# Mutating a nanobody against ScmD

The target is SynChlorMet cassette protein ScmD from Marinilabiliaceae, possibly a single domain of it: MDVSLVYRKNERFVEKAIGEEKVLVPLTDNVADMNKVYNLNEVASFIYDAIDGVKSMADLKSVLLENYEVTEEVALNDIKYFITDMVDKGVLSIKS

Starting nanobody, numbered sequentially along the chain: EVQLVESGGGLVQAGGSLRLSCVASGITGIRDFMAWYRQPPGNERDWVATIVRTNLQYADSVKGRFTVSRDNAKNTLYLQMNSLEPEDTATYYCWDFFDDIWGQGTLVTVSS

In silico complex, binder last:
């Protein structure tokens, strides 16, 4: 029984690409809070960019496998840990 | 074998309250990412609420009425449901994100 959780990005975080990596910076009243930045390494940045409010876990796994030489299990675990961390930090939320 | 078992459902009048429990059996360790879903009669499952570590998220339809909590010592996830409405009638399921495990569900019926 598949439950398709769809994730939405919190608009109060702006992103800046730094090469293949990314920095997420929260805004308060349109002012960047540089003391609460989150760094995304290359793979995390790729997963973050793939999240579009429509892709399921299966879709994200497929996209990661197409672009990286990793096993299915590693890809799925990387996505699960990334999503867990981002939801915990309020960067992502469940789309209702 | 790992199982989630929901309990606490029943018949309640509109405006009433219920507390659902989801007990994890055969599982050791912390379940970081868990959620509650509900399936109204004849409809698909709808997301209700999520707990990720200490972060709590709720569907708009239940905000302010439902509260998720957990007791790690008992491996139990709770859903406190207040101000119940007939539209809350559904089978309620708990779900573990990491292992993609569902409970069997507990029926909640809210009468007017």
């Amino acid at each position: 029984m598949d439950v398709s959780l769809v994730y939405r990005k919190n608009e109060r975080f702006v992103e800046k690409a730094i090469g293949e990596e990314k920095v997420l910076v929260p805004l308060t009243d349109n002012v960047a809070d540089m003391n609460k930045v989150y760094n995304l390494n290359e793979v995390a940045s790729f997963i973050y960019d793939a999240i579009d409010g429509v892709k399921s876990m299966a879709d994200l796994k497929s996209v990661l496998l197409e672009n990286y030489e990793v096993t299915e299990e590693v890809a799925l675990n990387d996505i699960k840990y990334f999503i867990t961390d981002m939801v915990d930090k309020g960067v992502l939320s469940i789309k209702s | 074998e790992v199982q989630l078992v929901e309990s606490g459902g029943g018949l309640v009048q509109a405006g009433g309250s219920l507390r659902l429990s989801c007990v994890a059996s055969g599982i050791t360790g912390i379940r970081d990412f868990m959620a509650w879903y509900r399936q109204p009669p004849g409809n698909e499952r709808d997301w209700v609420a999520t707990i990720v570590r200490t972060n709590l998220q709720y569907a708009d339809s239940v905000k302010g009425r439902f509260t998720v909590s957990r007791d790690n010592a008992k491996n139990t996830l709770y859903l406190q449901m207040n101000s119940l409405e007939p539209e809350d009638t559904a089978t309620y399921y708990c779900w573990d994100f990491f292992d993609d495990i569902w409970g069997q569900g507990t029926l909640v019926t809210v009468s007017s």

Every structure and effect on binding described here was computed by a predictive model, not measured.

## Round 1: Arg53His, Thr54Pro and Phe98Tyr

Relative to the starting design, our first incumbent, the Arg53His, Thr54Pro and Phe98Tyr mutant probably bound far worse. The model could not place it reliably. In CDR2, Arg53 had formed salt bridges with the target's Asp85 and Asp88, while Thr54 only grazed Asp88. In CDR3, Phe98 had packed against target Lys80, Tyr81 and Thr84, its backbone hydrogen-bonding to Lys80. Histidine is shorter than arginine and mostly uncharged, so lost charge pairing was one possible cause.

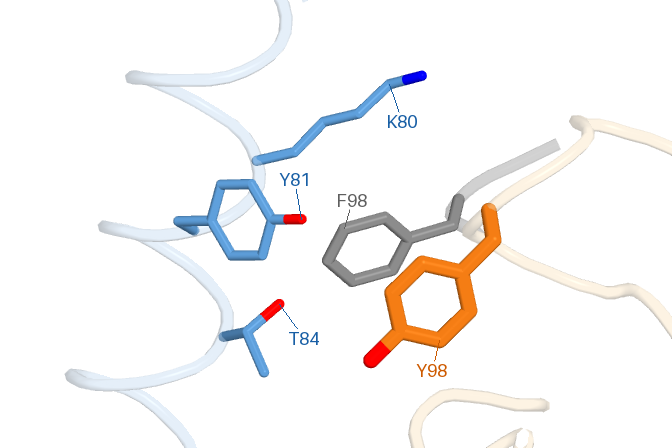
Phe98Tyr laid onto the incumbent's pose near target Lys80, Tyr81 and Thr84, with the old side chain gray, the new one orange and target residues blue. The close-ups each come from a single predicted structure, whose polar contacts are dashed; the text goes by what most predictions agree on, which may be fewer bonds.

## Round 2: Thr50Asp

Against the incumbent, Thr50Asp likely lost on binding by a wide margin. Thr50, in CDR2, had lightly touched Ile94 on a target strand, and the mutant had no dependable pose. A carboxylate is costly to strip of water, which may have made it a poor neighbour for isoleucine.

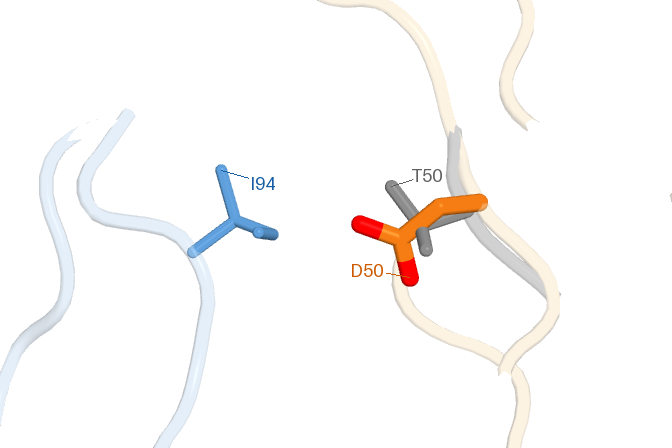
Thr50Asp overlaid on the incumbent's pose beside target Ile94.

## Round 3: Phe33Thr, Ala59Gln and Phe97Trp

With Phe33Thr, Ala59Gln and Phe97Trp, the complex was predicted to form much less readily. Phe33 in CDR1 had rested on the target's Thr84, and Phe97 in CDR3 on its Met57, Lys80 and Ile83; Ala59 in CDR2 had no consistent contact. Shrinking one ring or enlarging the other could have spoiled the fit, but the mutant's placement was too uncertain to tell.

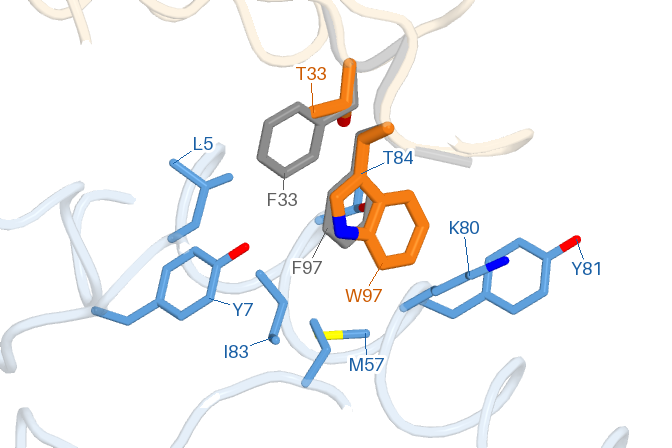
Phe97Trp and Phe33Thr overlaid on the incumbent's pose, with target residues including Met57, Lys80, Ile83 and Thr84.

## Round 4: Phe97Val

Our model estimated that Phe97Val greatly diminished binding. It found no convincing pose. Valine is hydrophobic but short and branched next to the backbone, so it may have failed to reach the surface that phenylalanine covered on target Met57, Lys80 and Ile83.

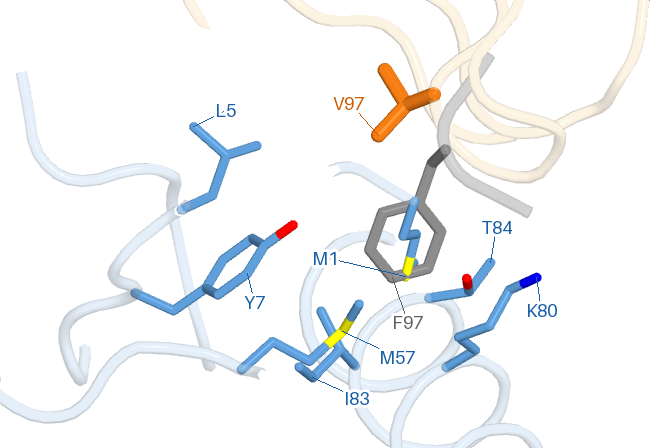
Phe97Val with target residues including Met57, Lys80 and Ile83.

## Round 5: Asn55Gly, Phe97His and Phe98Leu

Relative to the incumbent, the Asn55Gly, Phe97His and Phe98Leu mutant probably bound far worse. Its position on the target was unresolved. Asn55 in CDR2 had leaned on target Asp88, and both phenylalanines on the helix carrying Lys80. Glycine removed a side chain, histidine added polarity and leucine removed a flat ring; their effects could not be separated.

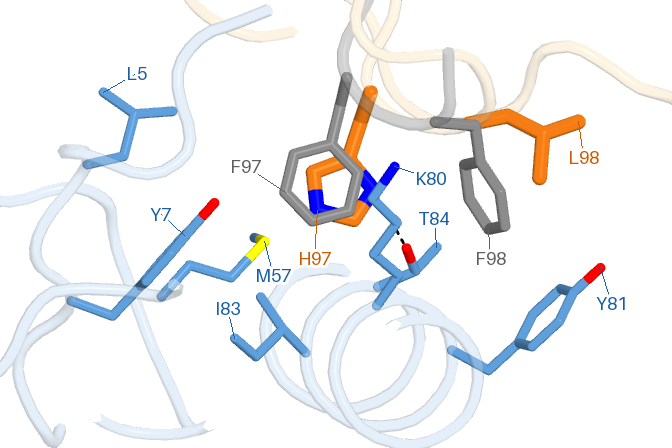
Phe97His and Phe98Leu with target residues including Met57, Lys80, Tyr81 and Thr84.

## Round 6: Val52Pro, Arg53His and Thr54Asp

Against the incumbent, the combination of Val52Pro, Arg53His and Thr54Asp likely lost heavily on binding. No trustworthy pose emerged. Val52 in CDR2 had packed against the target's Thr84, Val87 and Asp88. Proline could have distorted that loop, while removing arginine and adding aspartate plausibly set it at odds with the target's acidic Asp85 and Asp88.

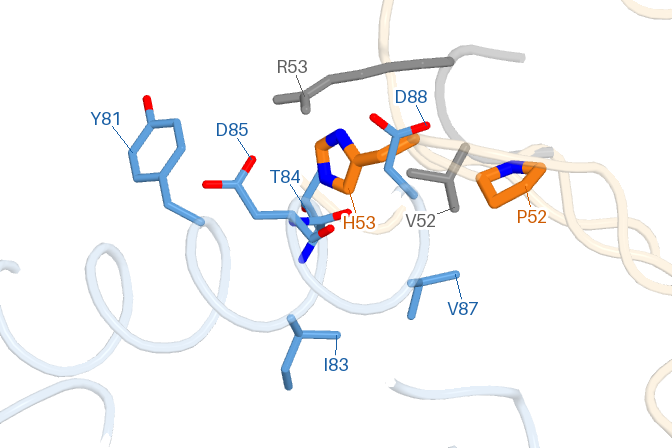
Arg53His and Val52Pro overlaid on the incumbent's pose, with target residues including Thr84, Asp85, Val87 and Asp88.

## Round 7: Phe97Leu

With Phe97Leu, the complex was predicted to form more readily. Leucine kept the packing against target Met57 and Lys80, gave up Ile83 and gained a backbone hydrogen bond to Lys80. Elsewhere, framework Trp47 picked up target Leu5 and CDR2's Gln57 packed against target Ile94, while Asn55 left Asp88. Longer than valine and less bulky than phenylalanine, leucine may have let the loop settle without sacrificing reach. This mutant became the incumbent.

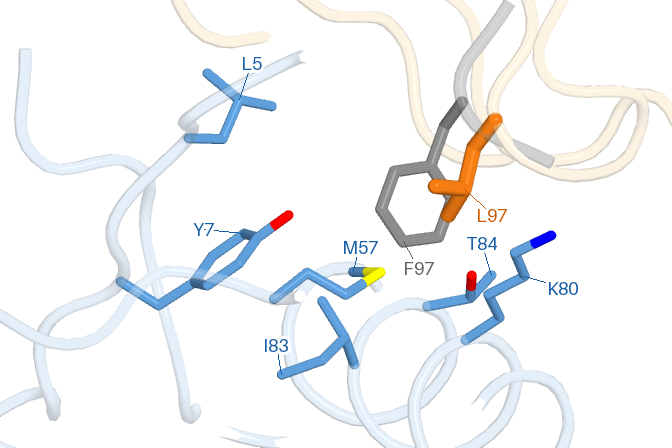
Phe97Leu with target residues including Met57, Lys80 and Ile83.

## Round 8: Asp32Tyr

Our model estimated that Asp32Tyr diminished binding. Asp32 in CDR1 had only brushed target Thr84, and tyrosine found no lasting contact. The binder's Arg53 also lost its salt bridge to target Asp85, suggesting that the bulky ring acted indirectly by disturbing the neighbouring loop.

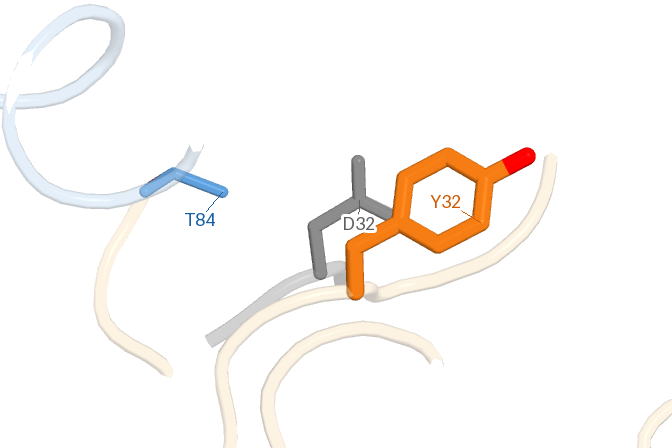
Asp32Tyr near target Thr84.

## Round 9: Asp32Gly, Arg53Trp and Leu97Val

Relative to the incumbent, the Asp32Gly, Arg53Trp and Leu97Val mutant probably bound far worse. The model did not settle on a pose. Asp32 had barely met the target, but tryptophan could not reproduce Arg53's salt bridges to target Asp85 and Asp88. Valine at binder position 97 had already fared badly alone, so this result said little about the other mutations.

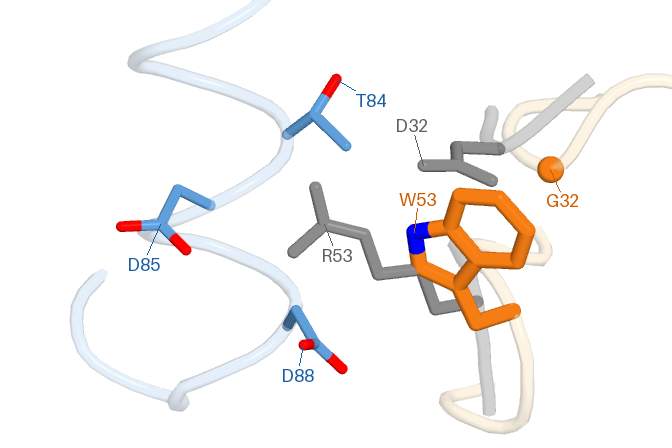
Arg53Trp and Asp32Gly overlaid on the incumbent's pose near target Thr84, Asp85 and Asp88.

## Round 10: Phe33Tyr

Against the incumbent, Phe33Tyr likely won on binding. In the incumbent, Phe33 had packed against the target's Leu5, Tyr7 and Thr84. Tyrosine stayed on Thr84, left Leu5 and hydrogen-bonded to Tyr7, a strand residue. The added hydroxyl seemed to supply a polar partner while the ring preserved packing on the helix. The mutation was carried forward alongside Phe97Leu.

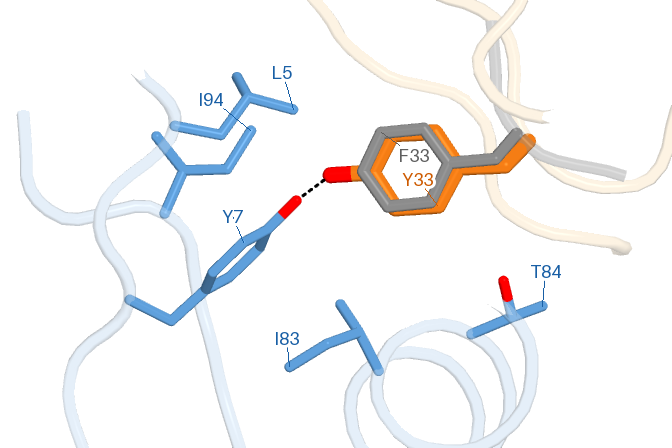
Phe33Tyr with target residues including Leu5, Tyr7 and Thr84.

## Round 11: Asp32Pro

With Asp32Pro, the complex was predicted to form much less readily. The mutant could not be placed with confidence, which Asp32's faint contact with target Thr84 did not explain. Proline restricts the backbone and may have reshaped CDR1 next to Tyr33.

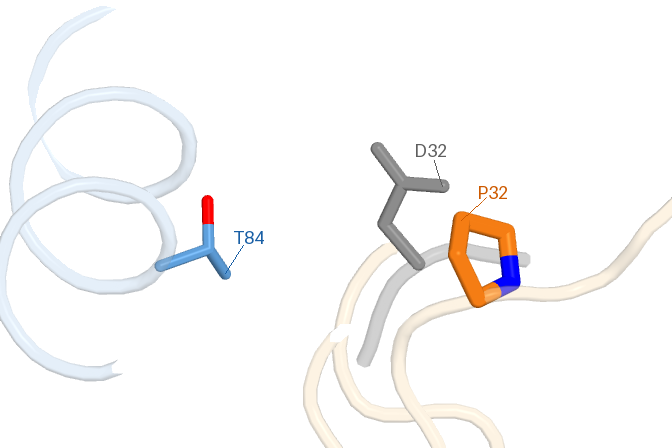
Asp32Pro near target Thr84.

## Round 12: Asp32Pro, Val52Ala and Thr54Ser

Our model estimated that Asp32Pro, Val52Ala and Thr54Ser together boosted binding. Pro32, like aspartate, only skimmed target Thr84. Ala52 kept valine's packing on target Val87 and Asp88 but lost Thr84. Where threonine had grazed Asp88, Ser54 hydrogen-bonded to it through both side chain and backbone.

The binder's Tyr33 gained packing on target Val87, Arg53 gained it on Thr84, and Asn55 hydrogen-bonded to Val87's backbone. In exchange, Arg53 lost its salt bridge to Asp88, Leu97 its hydrogen bond to Lys80, and Phe98 its contact with Thr84.

Smaller side chains may have let CDR2 nestle against the helix. Since proline had fared badly alone, its effect apparently depended on the accompanying mutations, and none could be credited individually. All three entered the incumbent.

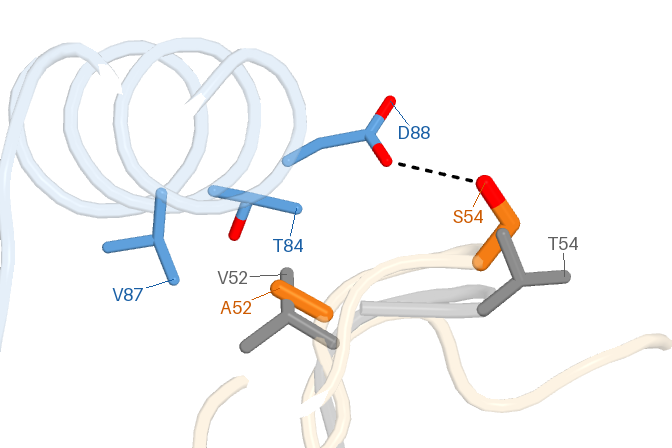
Val52Ala and Thr54Ser with target Thr84, Val87 and Asp88.

## Round 13: Gln57Glu

Relative to the incumbent, the Gln57Glu mutant probably bound far worse. Gln57 had packed against target Val87, Ser93 and Ile94 and hydrogen-bonded to the backbone of Leu92 and Ile94. Glutamate retained only the Ser93 packing and the Ile94 bond. An amide both donates and accepts hydrogen bonds, whereas a carboxylate only accepts, so glutamate presumably made an incomplete partner for this strand.

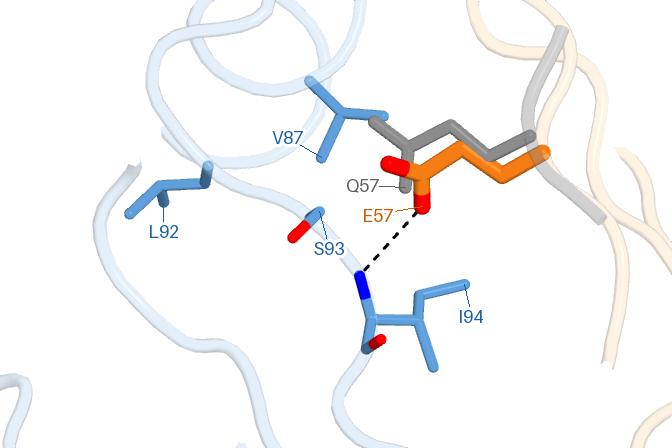
Gln57Glu with target Val87, Leu92, Ser93 and Ile94.

## Round 14: Phe98Arg

Against the incumbent, Phe98Arg likely lost badly on binding. Phe98 had packed against target Lys80 and Tyr81, with a backbone hydrogen bond to Lys80; the mutant had no reliable pose. Arginine may have suffered both from losing the ring's packing and from bringing positive charge near a lysine.

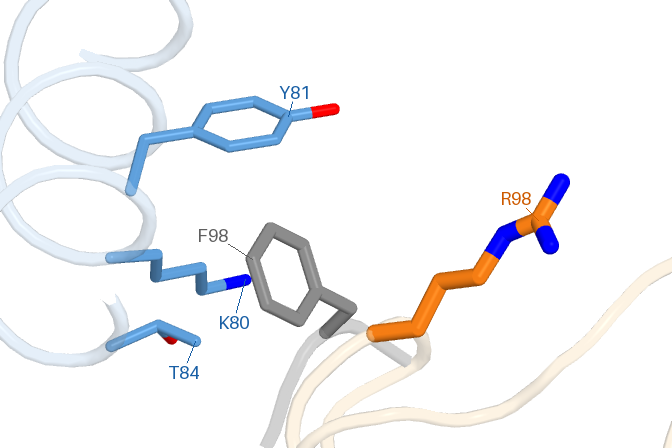
Phe98Arg overlaid on the incumbent's pose near target Lys80, Tyr81 and Thr84.

## Round 15: Ser54Arg

With Ser54Arg, the complex was predicted to form about as readily as before. Serine's hydrogen bonds to target Asp88 gave way to a glancing contact, with no salt bridge. Those bonds were apparently dispensable, or arginine's general attraction to the acidic patch offset their loss. The incumbent kept serine.

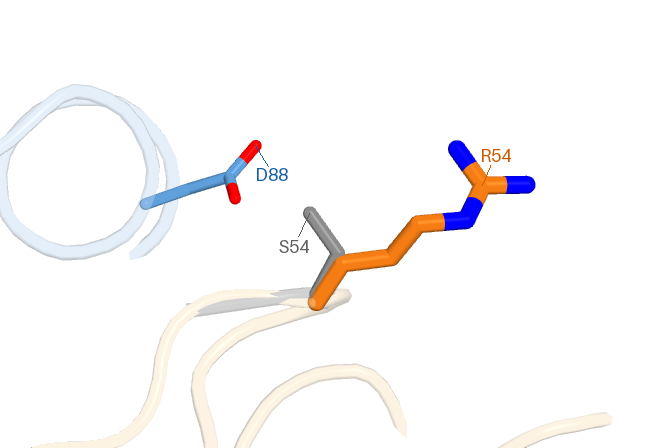
Ser54Arg beside target Asp88.

## Round 16: Gln57Ile, Ala59His and Phe98Trp

Our model estimated that Gln57Ile, Ala59His and Phe98Trp together sharply diminished binding. The pose was again uncertain. Isoleucine's side chain could not replace Gln57's hydrogen bonds to the backbone of target Leu92 and Ile94, and tryptophan might have crowded target Lys80 and Tyr81. Ala59 had made no regular contact. The blame could not be assigned to any one mutation.

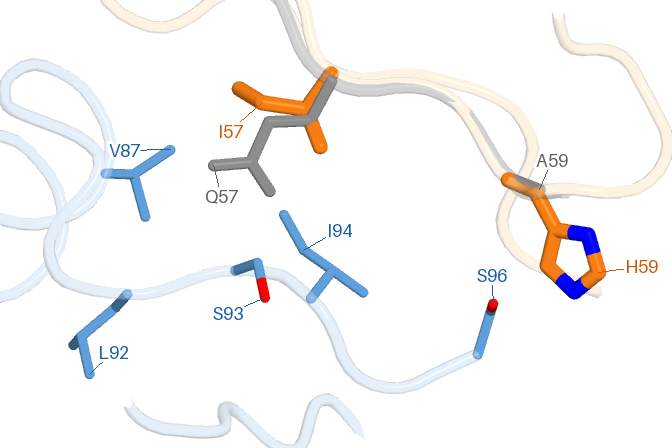
Gln57Ile and Ala59His overlaid on the incumbent's pose, with target residues including Leu92, Ser93, Ile94 and Ser96.

## Round 17: Leu97Gly

Relative to the incumbent, the Leu97Gly mutant probably bound far worse. Glycine abandoned leucine's packing on target Met57 and Lys80 and only brushed Met1. The binder's Tyr37, Trp47 and Thr50 lost packing on target Val3, Ser96 and Ile94, respectively. Although Pro32 and Phe98 gained packing on target Thr84, and Arg53 a backbone hydrogen bond to Asp88, removing leucine seemed to have tilted the nanobody away from other supports.

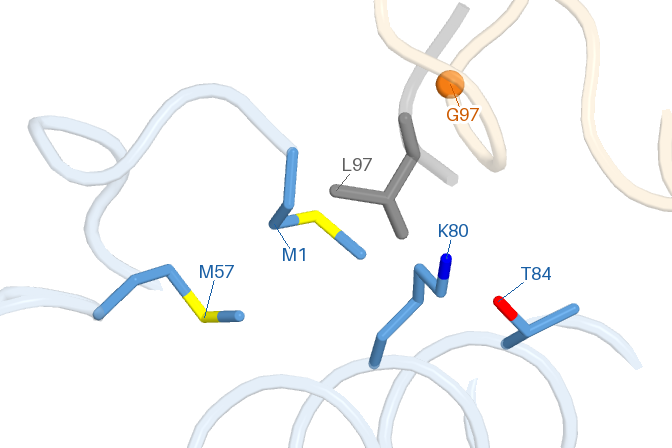
Leu97Gly with target Met1, Met57, Lys80 and Thr84.

## The best design

The round 12 design, carrying Asp32Pro, Phe33Tyr, Val52Ala, Thr54Ser and Phe97Leu, finished best. It had a confidently modelled interface and was predicted to bind far better than the starting nanobody.

Final sequence: EVQLVESGGGLVQAGGSLRLSCVASGITGIRPYMAWYRQPPGNERDWVATIARSNLQYADSVKGRFTVSRDNAKNTLYLQMNSLEPEDTATYYCWDLFDDIWGQGTLVTVSS

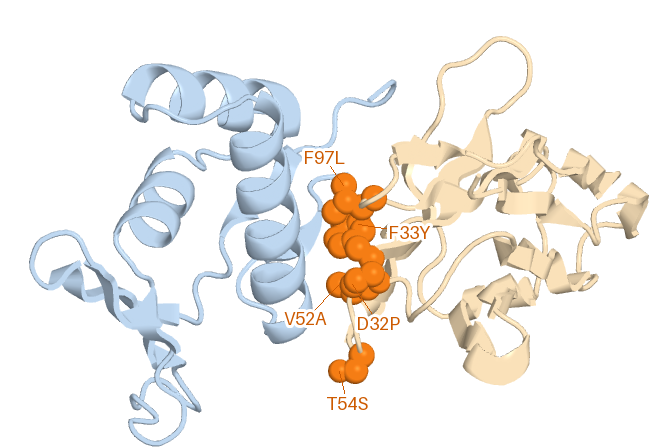
The final complex, with the target pale blue, the binder pale orange and side chains that differ from the start as orange spheres.

## What the predictions favored against ScmD

Along the target helix from Lys80 to Asp88, the predictions favored closely fitted side chains. Binder position 97 did best with leucine against target Met57 and Lys80, while valine and glycine were too small on this reading. Phenylalanine at 98 suited target Lys80 and Tyr81, and tyrosine at 33 linked packing on Thr84 and Val87 with a hydrogen bond to Tyr7.

Facing the target's acidic Asp85 and Asp88, the favored CDR2 had alanine at 52, arginine at 53 and serine or arginine at 54. Every mutant lacking Arg53 did much worse, although it was never replaced alone. The target's Leu92 to Ile94 strand favored the neutral amide of Gln57. Framework Tyr37, Trp47 and Trp102, with CDR3's Trp95, supplied aromatic packing near the target's chain ends, though none was mutated.

The predictions argued against acidic residues at binder positions 50 and 57, arginine at 98 and tyrosine at 32. They supported proline at 32 only in company with Ala52 and Ser54.